Side-chain variants of an antibody Fv modelled against Weissella nucleoid-associated protein ab3b_00505

A surface that mixes carboxylates with exposed hydrophobic groups poses a chemical problem: a binder has to cover the nonpolar patches without stripping water from charges for which it offers no partner. The site examined here, on the nucleoid-associated protein ab3b_00505 from Weissella, was of this kind, with aspartate and glutamate lying among nonpolar residues in helices and loops. All structures and binding effects described below were predicted by computation, and none was measured.

The target sequence, possibly a single domain of the protein, was: MFGGQNMQSMMKQVKKMQEQMQNEQEAIAATDYTGHAPSDVVLATFNGNRELKDLQINPEIVDADDVDGMSDMILVAVNDALQQIEADQQKRLGQYAPKGMF

The starting Fv was: VH: QVELVQSGAEVKKPGESLKISCKGSGYKEKAQKIGWVRQAPGKGLEWMGEIFIWDSKTEYSPSFQGQVTISADKSISTAYLQWSSLKASDTAMYYCARTKLWLGMLNYWGQGTLVTVSS VL: DIALTQPASVSGSPGQSITISCTGTSSDGGELESVSWYQQHPGKAPKLMIYEFSSRASGVSNRFSGSKSGNTASLTISGLQAEDEADYYCSSYVRATRILVFGGGTKLTVL

Computed backbone of the complex, before any changes:
């Protein structure tokens, strides 16, 4: 009957790890990540669930005759924030799962 | 829609200075990155560097660091490529191109400026 | 810091498919990043065909496709046509350093 204690101990360890991972995931979801375009001409703020909460655009980059430049700055700020989320997820969750599982 | 218009062809002698320009035809926006690309006669493309018009922040290819000056005038949304002393080996076609910052792709190209340096 | 190697030339007959390779080598073991493909006809400025390994630029025929396997990016042109005869360049962009590098170019001949 020596396997019963080892199995119960292993199941407690698995449950503890799952709770730690869930706690980190909830902490990430509550964190704000702000992405920056060059010279902060655009700021994009996401939470850790990758929901865009705010987009601030410097009025001096707004040009109705050429929207492509503004779009590029927005794209950079958005992707910078998403990259920060990915890096924080890897930092805080990497010990529980291989990269890219989240 | 948006086109990059470069200054006209140049014929120069070794030792002379030169400044060529790149401006968007409907281009009033200053929040753009402009790259410069060299193509020597019969040769491939070489990325020289880039500039963000808004703040004049530049990046140079290691191969061109100290060889040329990239600059901008934000007030007229124009990028420049400049030599203080031309050499015969500077003979080439020079393109400017609009760089998409995140992916580093060159999605709009100027028509090119042919620079010929000969005695 | 990365060098890109392309074959000097490739050829094919009208209607065939061809593939042009772009292989990255790096002294620090860095991965191939953000590859784009450009087409250049004689006397013309280059034109963006493919970006981010496999995304077609606006207005580019679906006969052009891109892929990546390890440190090699590939441009495939199906149903070759006479107007596809041009020079093709790959580029790689390293976002962390903001350095762009071109491959040496590949001359495509359509026989």
């Amino acid at each position: 009957m020596f396997g019963g204690q080892n199995m119960q101990s292993m199941m407690k360890q698995v449950k503890k790890m799952q709770e730690q991972m869930q706690n980190e995931q909830e902490a990430i979801a509550a964190t704000d990540y702000t992405g920056h375009a060059p010279s902060d001409v655009v700021l994009a703020t996401f939470n850790g669930n990758r929901e865009l909460k705010d987009l601030q655009i410097n009025p001096e980059i707004v040009d109705a005759d050429d929207v492509d430049g503004m779009s590029d700055m927005i794209l950079v700020a958005v992707n910078d924030a998403l990259q920060q989320i990915e890096a924080d997820q890897q930092k805080r969750l990497g010990q529980y799962a291989p990269k890219g599982m989240f | 829609q948006v086109e990059l218009v470069q200054s006209g062809a140049e014929v120069k002698k070794p030792g002379e200075s030169l400044k060529i320009s790149c401006k968007g035809s409907g281009y009033k926006e200053k929040a753009q990155k402009i790259g410069w690309v060299r193509q020597a006669p019969g040769k491939g493309l070489e990325w020289m560097g880039e500039i963000f018009i808004w703040d004049s922040k530049t990046e140079y290819s290691p191969s061109f660091q100290g060889q040329v000056t990239i600059s901008a005038d934000k007030s007229i949304s124009t990028a420049y490529l400049q030599w203080s002393s031309l050499k015969a080996s500077d003979t080439a076609m020079y393109y400017c191109a609009r760089t998409k910052l995140w992916l580093g792709m060159l999605n709009y190209w100027g028509q090119g400026t042919l620079v010929t340096v000969s005695s | 810091d990365i060098a890109l190697t392309q074959p000097a030339s490739v050829s094919g007959s009208p209607g065939q498919s061809i593939t042009i390779s772009c292989t990255g080598t790096s002294s620090d073991g860095g991965e191939l990043e953000s590859v784009s493909w450009y087409q250049q006809h004689p006397g013309k400025a280059p034109k963006l065909m493919i970006y981010e390994f496999s995304s077609r630029a606006s207005g580019v025929s679906n006969r052009f496709s891109g892929s990546k396997s390890g440190n090699t990016a590939s441009l495939t042109i199906s149903g070759l046509q006479a107007e596809d005869e041009a020079d093709y360049y790959c580029s790689s962009y390293v976002r962390a350093t903001r350095i762009l590098v071109f491959g040496g170019g590949t001359k495509l001949t359509v026989l």

Residues were numbered sequentially along each chain, not by an antibody convention. Every edit and starting contact lay in VH, with none in VL. Each mutant was compared with the parent sequence, meaning the best design up to that point.

Mutant 1. VH arginine 98, a framework residue that formed a salt bridge with target Asp66, was changed to histidine. In the calculations, the edit appeared to compromise binding, and it was dropped. The mutant could not be placed reliably on the target. Histidine, shorter and mostly uncharged, was probably a poor partner for the carboxylate.

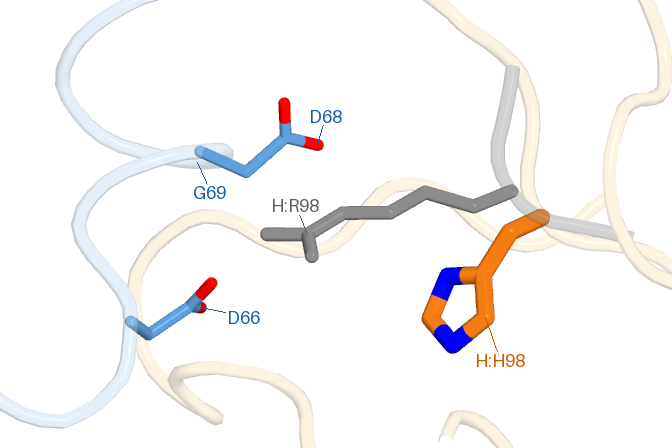
VH arginine 98 to histidine, with the old side chain in gray, the new one in orange and target Asp66, Asp68 and Gly69 in blue. These views use one predicted model apiece and draw its polar contacts as dashes; only those that persist from model to model count as bonds in the text.

Mutant 2. The same partner of target Asp66, VH arginine 98, was changed to asparagine. With this edit, predicted binding got worse, and arginine stayed. Again no dependable binding mode emerged. An amide can donate hydrogen bonds but lacks the reach and charge of arginine, a shortfall that could account for both results.

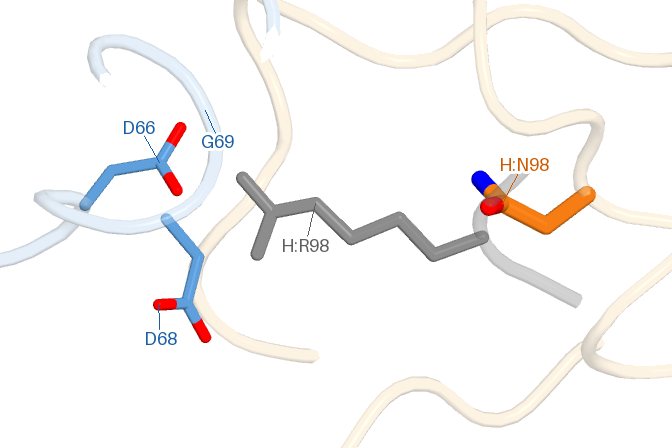
VH arginine 98 to asparagine, with target Asp66, Asp68 and Gly69.

Mutant 3. VH glutamate 29 to leucine was combined with VH tryptophan 102 to serine. Glu29, in CDR-H1, had lain near the like charge of target Asp63, while Trp102, in CDR-H3, had rested on target Leu75, Val76, Asn79, Asp80 and Gln83. Computed binding strength seemed higher than for the parent sequence, and both edits were carried forward. VH Leu29 made no persistent contact, whereas VH Ser102 hydrogen-bonded to target Asp72 through both backbone and side chain and still touched Leu75. VH Val2 lost contact with target Asp66, as did VH Leu101 with target Met73. Relief of repulsion and the new hydrogen bonds may each have helped, but their contributions could not be separated.

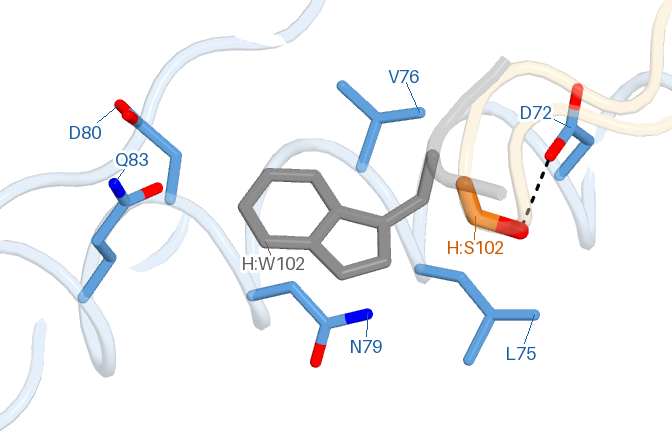
VH tryptophan 102 to serine, with target Asp72, Leu75, Val76, Asn79, Asp80 and Gln83.

Mutant 4. VH lysine 30, a CDR-H1 residue that only grazed target Glu60, was changed to glutamate. Interaction with the target was predicted to be strongly disfavoured, and lysine was kept. The modelled complex was too uncertain to assign contacts. Reversing a charge beside so acidic a surface probably introduced repulsion, which does not require close contact.

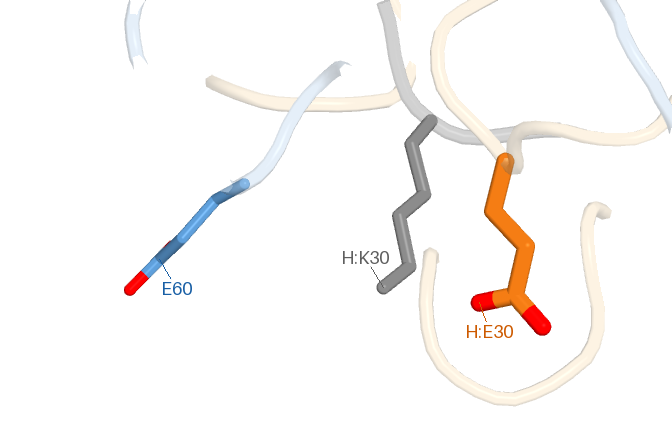
VH lysine 30 to glutamate, superimposed on the pose of the parent sequence, with target Glu60.

Mutant 5. VH glycine 26 to lysine was paired with VH phenylalanine 52 to tryptophan. Gly26, in CDR-H1, had made marginal contact with target Asp65, and Phe52, in CDR-H2, had lain against target Pro38 and Met73. According to the modelling, the pair appeared to compromise binding severely, and neither edit was kept. No reliable arrangement was found. The larger ring may have crowded the interface, or the loop may have needed the flexibility of glycine; neither cause was isolated.

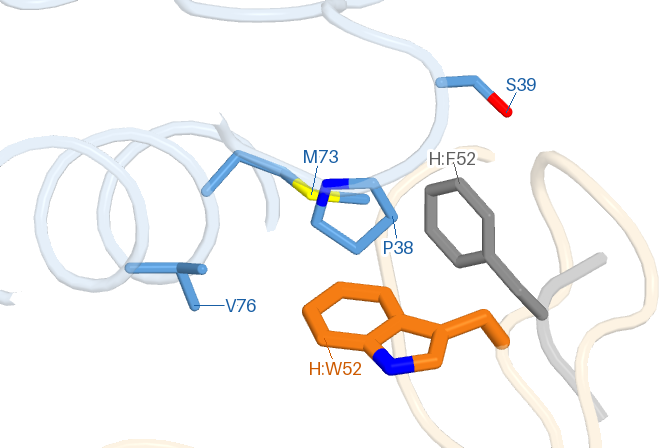
VH phenylalanine 52 to tryptophan, with target Pro38, Ser39, Met73 and Val76.

Mutant 6. VH tyrosine 27 to serine accompanied VH arginine 98 to threonine. Tyr27, in CDR-H1, had leaned on target Asp66, while Arg98 had formed its salt bridge with that residue and touched target Asp68. For this pair, modelled binding got worse, and the parent sequence stood. VH Ser27 merely brushed target Asp65 and Asp66, and VH Thr98 held no stable contact. Loss of the salt bridge would fit mutants 1 and 2, although removal of the aromatic ring may also have mattered.

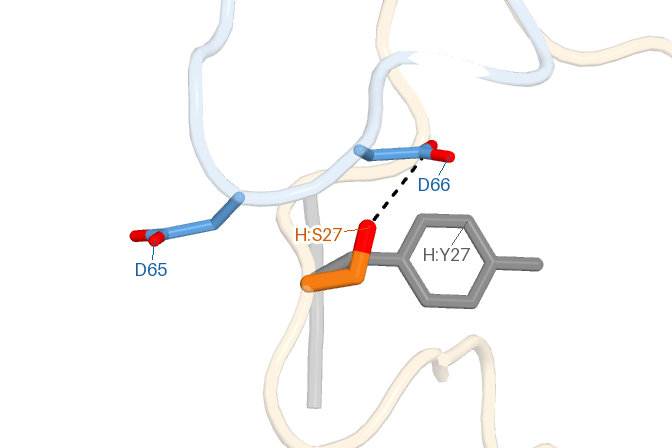
VH tyrosine 27 to serine, with target Asp65 and Asp66.

Mutant 7. VH leucine 101 was changed to asparagine. This CDR-H3 residue had contacted target Pro38 and Val76, and its backbone had hydrogen-bonded to target Asp72. Predicted binding strength seemed about level with the parent sequence, so leucine remained. Asparagine kept the backbone bond but lost the nonpolar contacts, while VH Phe52 gained contact with target Val41. The backbone may have mattered more than the side chain here, or the new packing may have offset the loss.

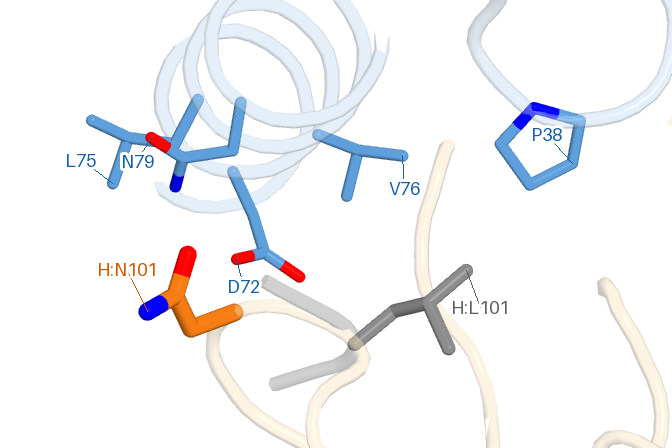
VH leucine 101 to asparagine, with target Pro38, Asp72, Leu75, Val76 and Asn79.

Mutant 8. VH serine 102, which hydrogen-bonded to target Asp72 and touched Leu75, was changed to valine. In this mutant, the computed interaction was disfavoured, and serine was retained. Valine lay against target Leu75 and Val76 but made neither the side-chain nor the backbone bond to Asp72, although VH Arg98 gained a hydrogen bond to the backbone of target Asp68. Together with mutant 3, this suggested that polar bonding was worth more at position 102 than hydrophobic coverage.

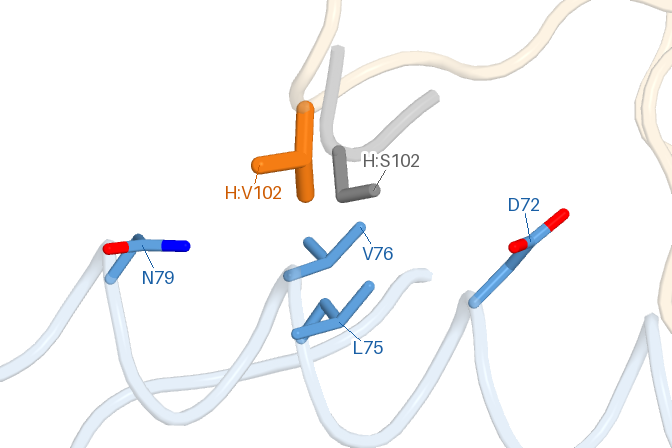
VH serine 102 to valine, with target Asp72, Leu75, Val76 and Asn79.

Mutant 9. VH alanine 31, which sat against target Ile61 from CDR-H1, was changed to serine. In the prediction, the edit appeared to weaken binding, and it was set aside. Serine still touched Ile61, and VH Asp55 added packing against target Ser39, so the contacts did not explain the result. One possibility was the cost of placing a hydroxyl against a nonpolar surface.

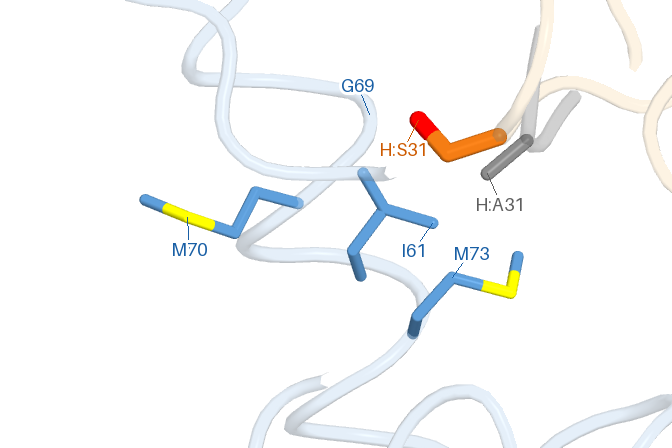
VH alanine 31 to serine, with target Ile61, Gly69, Met70 and Met73.

Mutant 10. VH lysine 30 to phenylalanine was combined with VH lysine 100 to arginine. Lys30 had lightly touched target Glu60, and Lys100, in CDR-H3, had lain against target Asp72. With these edits, expected binding got much worse, and both lysines stayed. The position of the Fv was uncertain. Loss of positive charge at position 30 would agree with mutant 4, but the bulkier head group at position 100 could not be excluded as a cause.

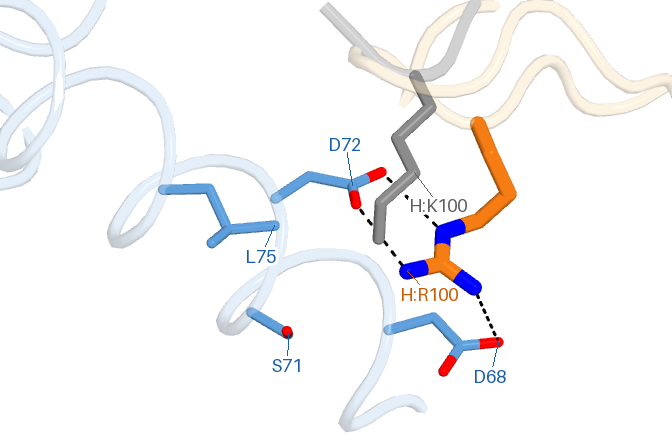
VH lysine 100 to arginine, with target Asp68, Ser71, Asp72 and Leu75.

Mutant 11. VH aspartate 55, a CDR-H2 residue hydrogen-bonded to target Ser39, was changed to threonine. Modelled binding strength seemed far lower than for the parent sequence, which was kept. No well-defined complex was obtained. A neutral, branched side chain presumably could not reproduce the bond made by the carboxylate.

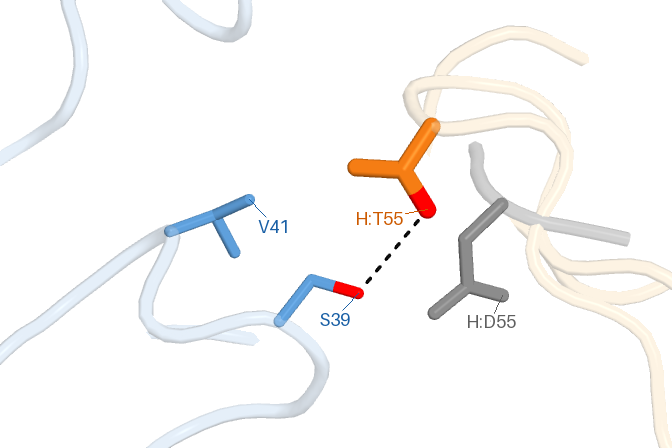
VH aspartate 55 to threonine, with target Ser39 and Val41.

Mutant 12. VH aspartate 55, the partner of target Ser39, was next changed to leucine. Interaction was predicted to be heavily disfavoured, and the edit was discarded. Contacts again could not be assigned with confidence. Leucine resembles aspartate in outline but has no side-chain hydrogen-bond acceptor, suggesting that shape alone was insufficient.

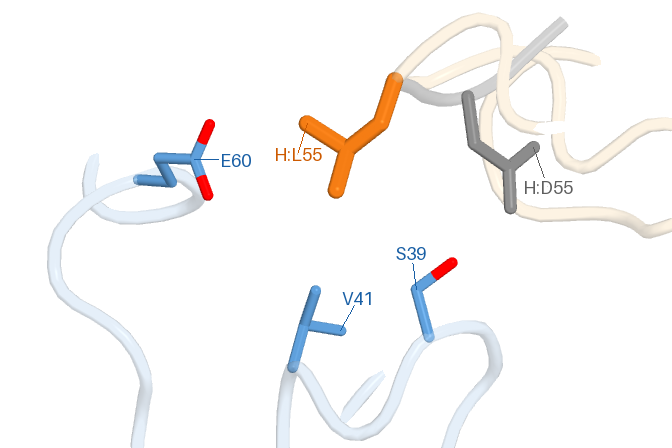
VH aspartate 55 to leucine, with target Ser39, Val41 and Glu60.

Mutant 13. VH tryptophan 54, which covered target Val41, Asn58, Glu60 and Ile61 from CDR-H2, was changed to phenylalanine. In the calculations, the edit appeared to boost binding, and it entered the parent sequence. Phenylalanine kept all of these contacts except Asn58. VH Phe52 gained contact with target Ser39 and Val41, and VH Lys33 with target Pro38. The smaller ring may have allowed neighbouring residues to settle closer to this target loop.

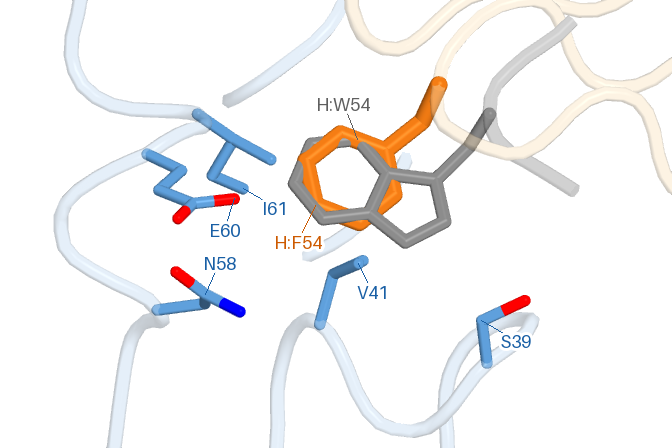
VH tryptophan 54 to phenylalanine, with target Ser39, Val41, Asn58, Glu60 and Ile61.

Mutant 14. VH phenylalanine 54, now resting on target Val41, Glu60 and Ile61, was changed to methionine. Here predicted binding got worse, and phenylalanine was kept. Methionine touched the same residues, but VH Lys28 lost its salt bridge to target Asp63 and its backbone hydrogen bond and packing with Asp65. Meanwhile, VH Arg98 gained a salt bridge to target Asp66, and VH Asp55 packed against target Ser39. A flexible thioether may have seated the Fv less precisely than a rigid ring.

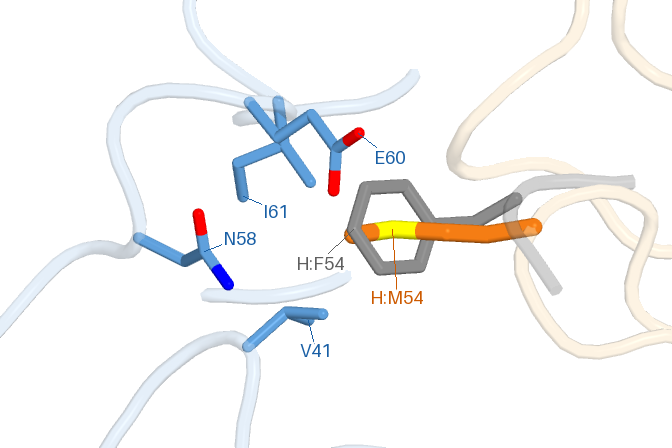
VH phenylalanine 54 to methionine, with target Val41, Asn58, Glu60 and Ile61.

Mutant 15. VH phenylalanine 54 to asparagine was paired with VH lysine 100 to histidine. Phe54 had covered target Val41, Glu60 and Ile61, whereas Lys100 had only skimmed target Asp68 and Asp72. Computed binding strength seemed far below that of the parent sequence, and neither edit was adopted. The modelling gave no trustworthy geometry. Loss of nonpolar packing, loss of a positive charge near the aspartates, or both could have been responsible.

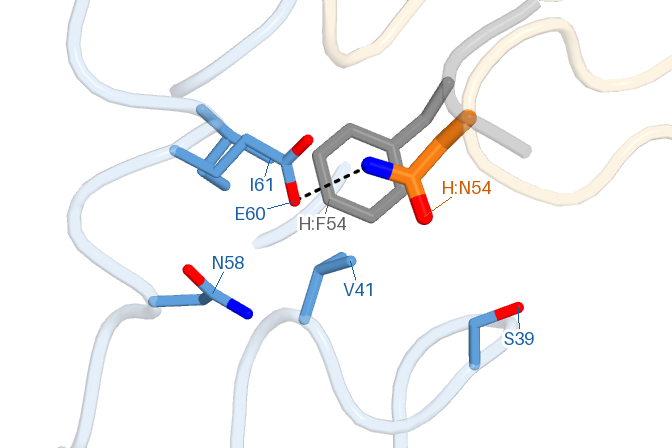
VH phenylalanine 54 to asparagine, with target Ser39, Val41, Asn58, Glu60 and Ile61.

Mutant 16. VH aspartate 55, still hydrogen-bonded to target Ser39, was changed to glutamate. The modelled interaction was strongly disfavoured, and aspartate remained. Glutamate preserved the hydrogen bond, and both it and VH Phe54 packed against Ser39. However, VH Lys28 lost its backbone bond and packing with target Asp65, and VH Lys30 lost a hydrogen bond to the backbone of target Glu60. The extra methylene may have shifted the Fv enough to disturb CDR-H1. With mutants 11 and 12, this implied that both length and chemistry mattered.

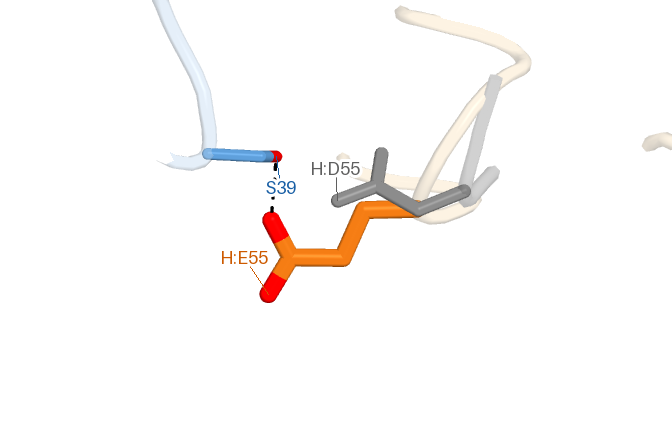
VH aspartate 55 to glutamate, with target Ser39.

Mutant 17. VH lysine 33, a CDR-H1 residue in contact with target Pro38, was changed to isoleucine. According to the prediction, the edit appeared to strengthen binding, and it was retained. Isoleucine made no lasting contact with the target, so the contacts offered no explanation. It may have steadied the binder's loops or avoided partial burial of a charge.

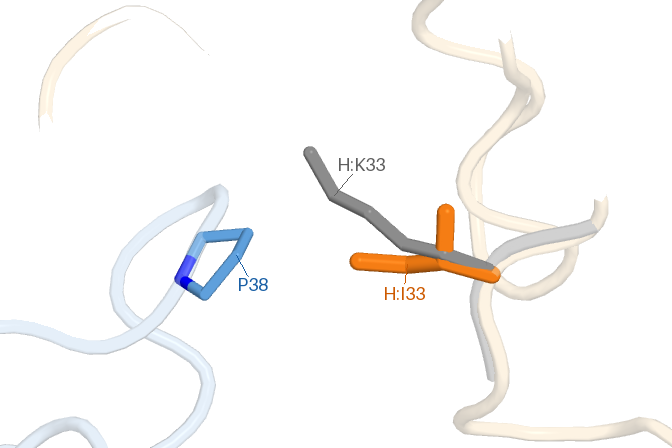
VH lysine 33 to isoleucine, with target Pro38.

Mutant 17 was the best design overall and was predicted to bind far better than the starting Fv, with moderate confidence in its modelled interface. In VH it carried glutamate 29 to leucine, lysine 33 to isoleucine, tryptophan 54 to phenylalanine and tryptophan 102 to serine.

Its sequence was: VH: QVELVQSGAEVKKPGESLKISCKGSGYKLKAQIIGWVRQAPGKGLEWMGEIFIFDSKTEYSPSFQGQVTISADKSISTAYLQWSSLKASDTAMYYCARTKLSLGMLNYWGQGTLVTVSS VL: DIALTQPASVSGSPGQSITISCTGTSSDGGELESVSWYQQHPGKAPKLMIYEFSSRASGVSNRFSGSKSGNTASLTISGLQAEDEADYYCSSYVRATRILVFGGGTKLTVL

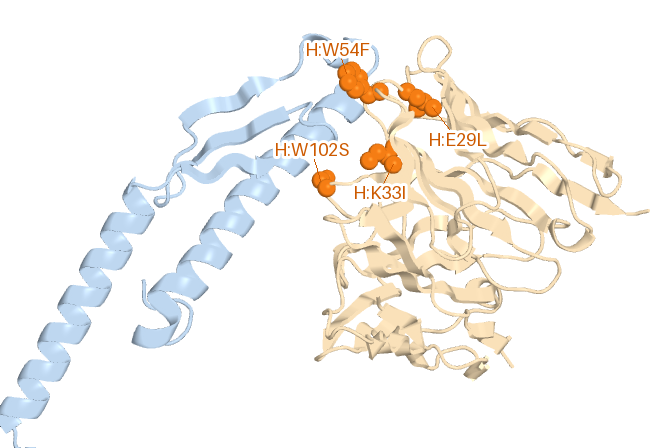
The whole final complex, with the target in pale blue, the Fv in pale orange and side chains that differ from the start as orange spheres.

Against the acidic stretch from target Glu60 to Asp68, the predictions favoured positive charges and hydrogen-bonding groups. In the final model, VH Lys28 and Lys30 formed salt bridges with target Asp63, VH Arg98 and Lys100 did so with target Asp68, and VH Gln32 hydrogen-bonded to target Asp66. The nonpolar patch at target Pro38, Val41, Ile61 and Met73 was met by VH Ala31, Phe52 and Phe54, with phenylalanine preferred at position 54 over tryptophan or methionine. Short polar side chains were favoured for the remaining anchors, VH Asp55 at target Ser39 and VH Ser102 at target Asp72. VH position 101 accepted leucine or asparagine with its backbone bond intact, and isoleucine was preferred to lysine at position 33.

The predictions argued against glutamate at VH position 30, and less certainly at 29, against shorter neutral replacements for Arg98, and against a hydroxyl at position 31. They also disfavoured trading the hydrogen bonds of VH Ser102 for hydrophobic contact, and replacing VH Asp55 even with a side chain as similar as glutamate.